User: The target is a DUF1232 domain-containing protein from Halomonas.

Target sequence: MINFHYQAYAKHFSNRAFWKKVKSLPGTFRDLIYYAKLLWYVMQEPGVPVAMKAAAVGALGYLISPVDMVPDVLPGGLVDDLAVVMSVLKMLDAYITPDMRRRARE

Starting nanobody, numbered sequentially along the chain: EVQLVESGGGLVQPGRSLTLSCAASGFTIDFYRMGWYRQAPGKQRELVAAISALSTDYADSVKGRFTISRDNAKNSIYLQMNSLRPEDTALYYCARISQNIYRPYLVWGQGTQVTVSS

Predicted starting complex, target first:
Amino acid sequence: MINFHYQAYAKHFSNRAFWKKVKSLPGTFRDLIYYAKLLWYVMQEPGVPVAMKAAAVGALGYLISPVDMVPDVLPGGLVDDLAVVMSVLKMLDAYITPDMRRRARE
Amino acid sequence: EVQLVESGGGLVQPGRSLTLSCAASGFTIDFYRMGWYRQAPGKQRELVAAISALSTDYADSVKGRFTISRDNAKNSIYLQMNSLRPEDTALYYCARISQNIYRPYLVWGQGTQVTVSS
């Protein structure tokens, strides 16, 4: 399990920054792109608890944070961006719909 | 501690098959891109096959002959190598392949030797 403090990175998130970054990524990140977009769609749902939305914002903020903004003291070095996104998606699994999955593939 | 342990290598004749296994510990493979790399003497380590929840990728030289698979319940990945050729001779490494935008990295196993010769 990834030990991760989502709140530290929430300040780096905005819808504009997220979509700008995602659209700039090469195809080698296709899994990351898909799951990041899925998380973005899921967190928009009105029924998602505020605490879970905050975790999603933190995870997406971490994903788009440049390397010079990531603390050097993280145990074991870098935390994998895909693993961070997936850990939050696991908490939100009950809120994911087929339509969201379709949109994330587009 | 994150560990990857390869097994299943050996000496085989051309045209034969081998199955490589990689057991992961210290993390669950479900959330990660995993792969097999190989390194022949005097050459750089090259990607052979990779697998994630959405996709598989293969080097052109192994397409149609090799198949990567995973078993999340056993926390393991496999490489089925068919129609082996002498040029497939290499040390084969299991890897966890970073999906980190700014700082790519890999976690490696110790490797298992595959030797294809008469």

All structures and effects here come from computation and interface scoring, not from experiment. What does the first trial, F31T+Y32V+S98P in the binder, do?

Reply: Predicted affinity is lower, so the starting design remains the parent. Binder Phe31 in CDR1 originally rests against target Met86 and Lys90, and binder Tyr32 against target Asp80 and Ala83. Shrinking both rings while stiffening CDR3 with proline may spoil the fit, but the variant cannot be placed reliably.

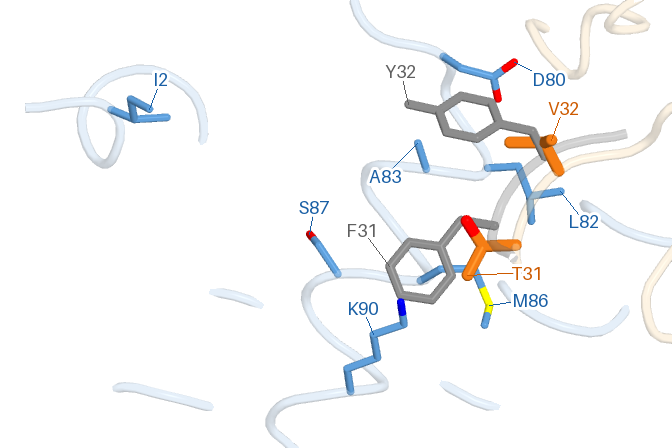
F31T+Y32V near target Asp80, Ala83, Met86 and Lys90, with old side chains gray, new ones orange and target residues blue. Only one of the repeated predictions is pictured each time, with dashes for its possible hydrogen bonds; some don't hold up in repeat predictions, and the text doesn't count them.

User: What about I101T+Y102K?

Reply: This CDR3 pair is far superior by the score and becomes the parent. Binder Thr101 gives up isoleucine's contacts with target Leu32 and Leu63 but adds hydrogen bonds to target Lys21 and Asp81. Binder Lys102 trades tyrosine's hydrogen bond to target Lys21 for one to the target's Tyr62 backbone, plus a salt bridge to its Asp81. Giving that acid polar partners probably helps.

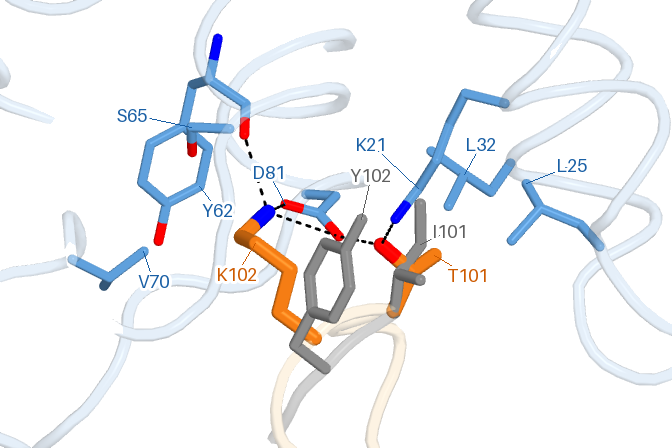
I101T+Y102K beside target Lys21, Tyr62 and Asp81.

User: And L54F+S98N?

Reply: Predicted affinity is much lower. Binder Phe54 in CDR2 keeps leucine's contact with target Tyr35 but exchanges target Tyr34 for Met86. Binder Asn98, like serine, only grazes the target, while binder Gln99 and Tyr105 lose contacts with target Asp80. Crowding there is plausible, though either substitution could be responsible.

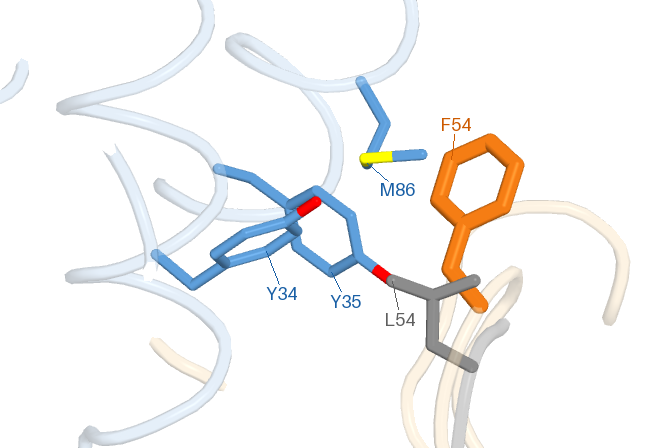
L54F beside target Tyr34, Tyr35 and Met86.

User: How does T28E+F31I+S52V fare?

Reply: It is superior by the score, and all three carry forward. Binder Val52 replaces serine's hydrogen bond to target Asp31 with packing against that residue and target Tyr35. Binder Ile31 still meets target Ala83 and Met86, while binder Glu28 has no stable partner. New salt bridges may contribute, joining binder Asp30 to target Lys90 and binder Arg33 to target Asp31.

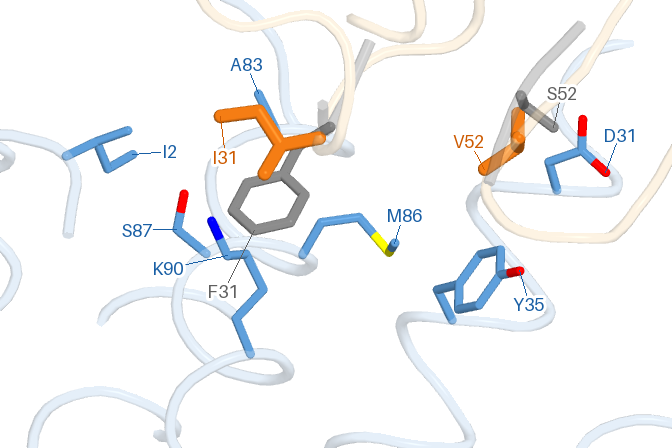
F31I+S52V with target Asp31, Tyr35, Ala83 and Met86.

User: What happens with T101I?

Reply: The reversion has lower predicted affinity. Isoleucine regains target Leu32 and Leu63 but loses the hydroxyl's bonds to target Lys21 and Asp81, and binder Lys102 loses its bond to target Tyr62. Despite the surrounding leucines, hydrogen bonding appears to matter more here than extra hydrophobic contact.

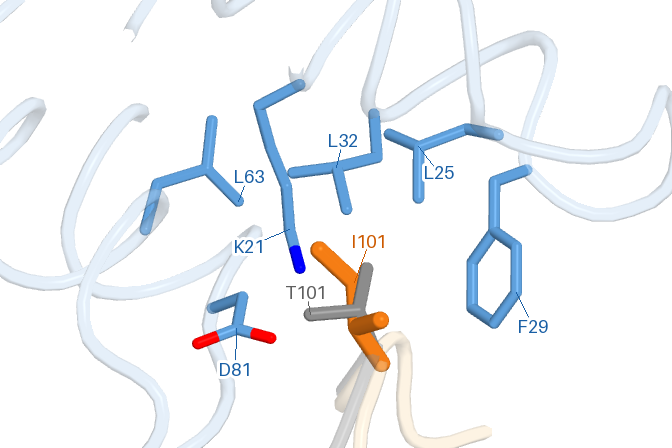
T101I among target Lys21, Leu32, Leu63 and Asp81.

User: And S55G+K102R+Y105N?

Reply: The combination is inferior by the score. Binder Arg102 keeps the salt bridge to target Asp81, but its hydrogen bonding moves from the target backbone at Tyr62 to Leu63 and Ser65, and nearby target Lys21 may repel it. Binder Gly55 gains a backbone hydrogen bond to target Tyr35, while binder Asn105 loses tyrosine's faint contacts. Their separate effects are unresolved.

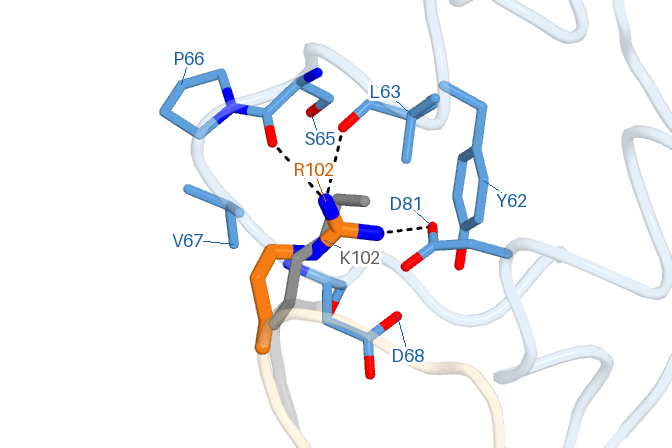
K102R near target Tyr62, Leu63, Ser65 and Asp81.

User: What does S98G do?

Reply: Predicted affinity is higher, making this the parent. Glycine, like serine, only brushes target Asp80, but binder Tyr105 now leans against that acid, and binder Glu28 forms a salt bridge with target Lys90. Removing the side chain may let CDR3 settle more comfortably.

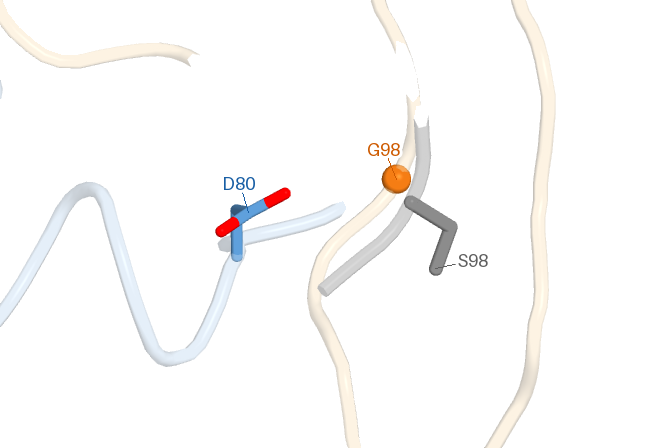
S98G beside target Asp80.

User: How about R33Y+R96K?

Reply: It is far inferior by the score. Binder Tyr33 reduces arginine's salt bridge with target Asp31 to a hydrogen bond. The bridges from binder Glu28 to target Lys90 and binder Asp57 to target Arg30 also vanish. Binder Lys96 newly bonds to the target's Gly76 backbone, apparently too little to offset the lost charge pairs.

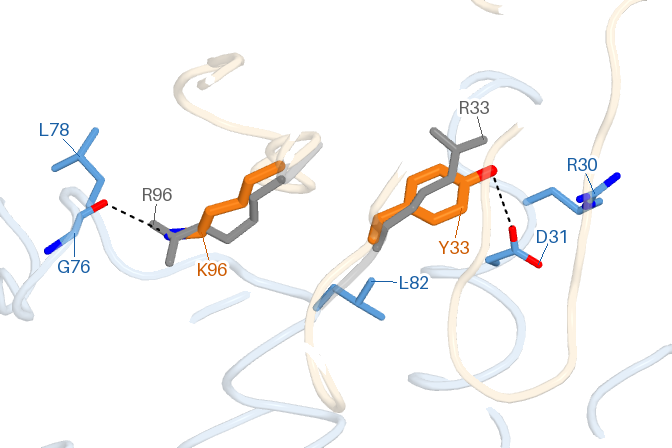
R33Y+R96K with target Arg30, Asp31 and Gly76.

User: And I29F?

Reply: Predicted affinity is lower. Neither side chain holds a target contact, so the effect is probably indirect. Hydrogen bonds from binder Thr101 to target Lys21 and binder Tyr105 to target Asp80 disappear, although other contacts form.

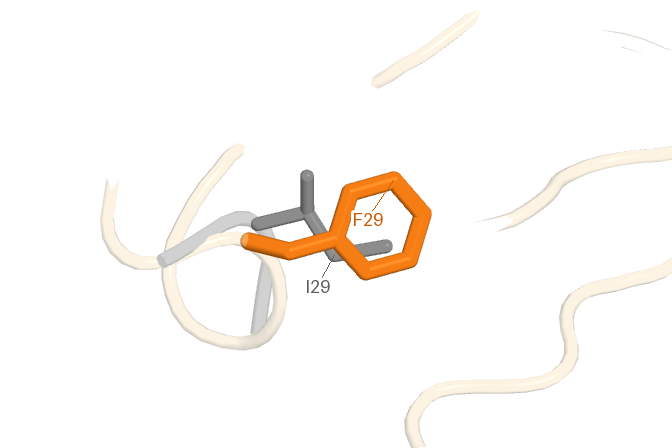
I29F, with no target residue close enough to draw.

User: What comes of R96H?

Reply: By the score, it is inferior. Histidine reaches target Leu78, whereas arginine has no lasting partner, but binder Glu28 loses its salt bridge to target Lys90. That bridge also disappears in the variant with binder Lys96, so arginine may help position the binder indirectly.

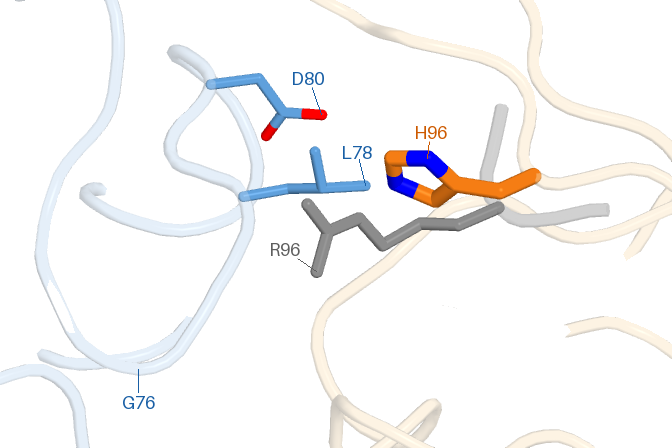
R96H near target Gly76, Leu78 and Asp80.

User: And I29F+I97T+L106V?

Reply: Predicted affinity is higher, and this becomes the parent. None of the new side chains steadily touches the target, but binder Glu28 now engages target Met1 and Ile2, suggesting a shift in the loops. Since I29F alone is unfavorable, the other substitutions seem to outweigh or accommodate it.

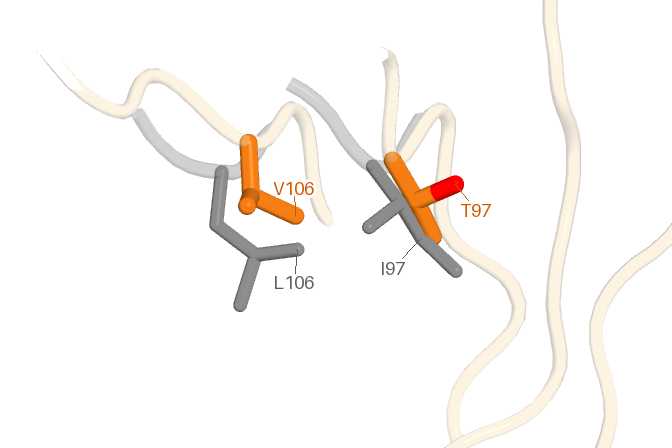
I97T+L106V, with no target residue close enough to draw.

User: What about E28W+R33H+Q99I?

Reply: This variant is far inferior by the score. In the parent, binder Gln99 nestles among target Phe29, Leu32 and Leu82 and hydrogen-bonds to the target backbone at Thr28, Asp31 and Leu32, which an isoleucine side chain cannot do. The salt-bridging binder residues Glu28 and Arg33 are replaced too. The modelled placement is uncertain, so the cause remains open.

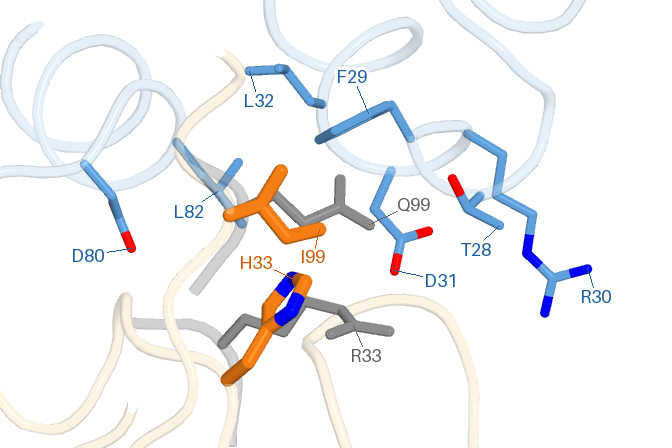
R33H+Q99I with target Thr28, Asp31, Leu32 and Leu82.

User: How does I31V+Y32M+K102V compare?

Reply: Its predicted affinity is lower. Binder Val102 retains target Val67 but loses lysine's salt bridge to target Asp81 and hydrogen bond to target Tyr62, a likely cost. CDR1 may share the blame, as binder Val31 no longer reaches target Ile2 and binder Met32 touches target Asp80 instead of Ala83.

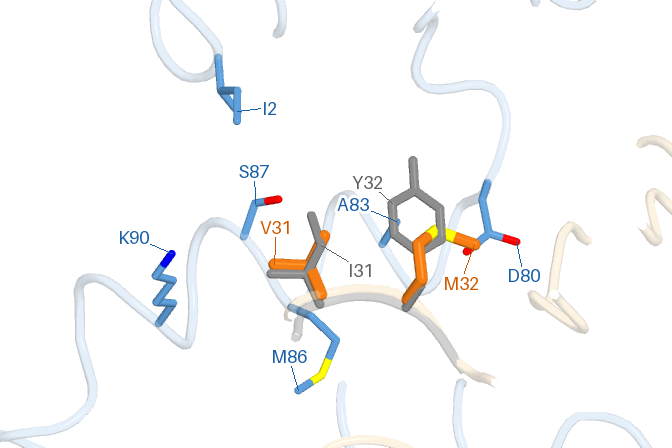
I31V+Y32M near target Ile2, Asp80 and Ala83.

User: And E28W+I31S+S55M?

Reply: It is about level by the score, so the parent stays. Binder Trp28 lies against target Met1 and Ile2 without glutamate's polar bonds, and binder Ser31 retains only target Ala83. Binder Met55 trades serine's hydrogen bond to target Tyr35 for broader packing across target Arg30, Asp31, Tyr34 and Tyr35. Gains and losses may cancel.

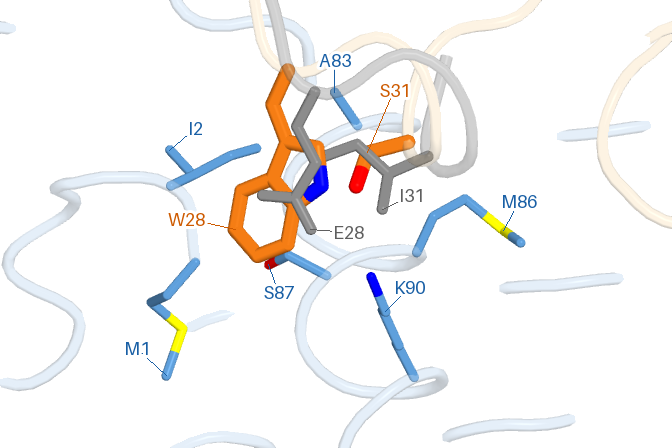
E28W+I31S with target Met1, Ile2, Ala83 and Lys90.

User: What does R103S do?

Reply: Predicted affinity is essentially unchanged, and the parent is kept. Binder Arg103 lies along target Val67 and Leu78, while serine only skims the latter, so that packing seems to add little.

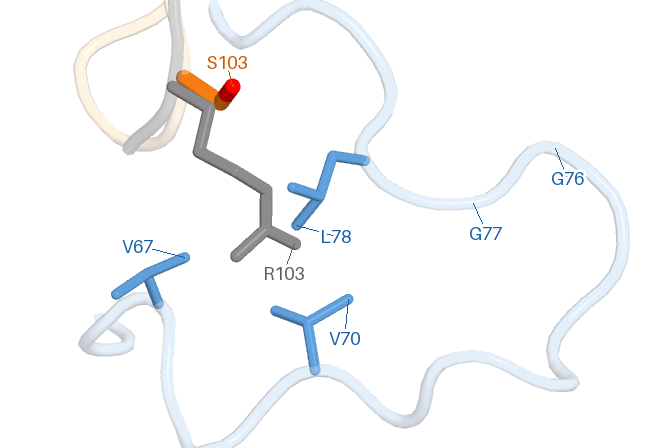
R103S near target Val67 and Leu78.

User: And G98K+R103Y?

Reply: Predicted affinity is far lower. Binder Tyr103 keeps arginine's partners, but binder Lys98 finds no stable one, and binder Gln99 loses hydrogen bonds to target Asp31 and Asp80. A long side chain replacing glycine may distort the loop, though this trial does not isolate it.

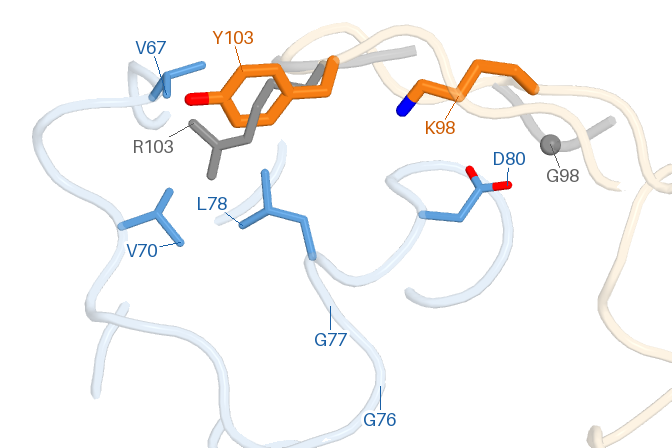
G98K+R103Y with target Val67, Leu78 and Asp80.

User: How about T101S?

Reply: The score shows little difference, so threonine stays. Serine loses packing against target Lys21 and Leu25 but hydrogen-bonds to target Lys21 and Asp81. Alongside the isoleucine result, this suggests the hydroxyl matters more than the methyl group.

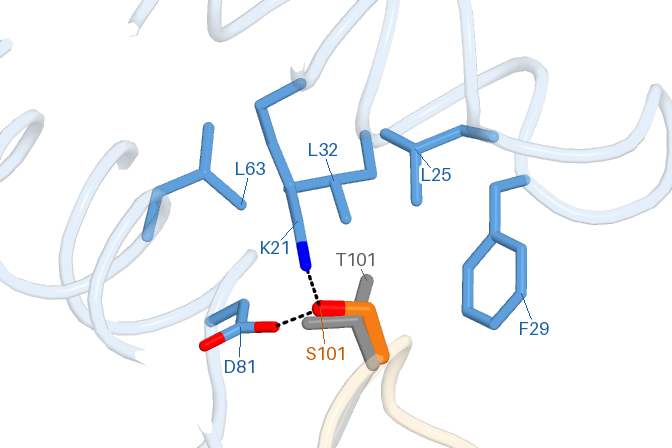
T101S among target Lys21, Leu25, Phe29 and Asp81.

User: Which design is best overall?

Reply: The best carries T28E+I29F+F31I+S52V+I97T+S98G+I101T+Y102K+L106V. Its predicted affinity is far higher than the starting design's, and its interface is modelled with confidence.

Final sequence: EVQLVESGGGLVQPGRSLTLSCAASGFEFDIYRMGWYRQAPGKQRELVAAIVALSTDYADSVKGRFTISRDNAKNSIYLQMNSLRPEDTALYYCARTGQNTKRPYVVWGQGTQVTVSS

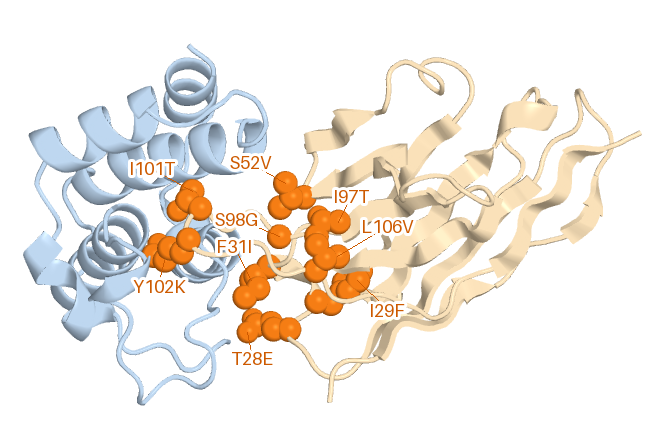
The final complex, with the target pale blue, the binder pale orange and side chains that differ from the start as orange spheres.

User: What does this target want from a binder?

Reply: The predictions favor a polar CDR3 built around target Asp80, Asp81 and Leu82. In the binder, that means glycine at 98, a small hydroxyl side chain at 101, and probably glutamine at 99 for bonds to the target backbone and lysine at 102 for charge pairing.

Around this core, they favor binder Arg33 opposite target Asp31 and CDR1 acids near target Lys90. Binder Ile31 and Val52 supply modest hydrophobic packing around target Ala83, Met86 and Leu82. These preferences rest on combined substitutions, and binder positions 28, 31 and 55 tolerate a joint change, just as 103 accepts serine.

The predictions argue against bulk at binder position 98, purely hydrophobic side chains at 99, 101 or 102, and replacing binder Arg96, which seems to matter even without a stable target contact.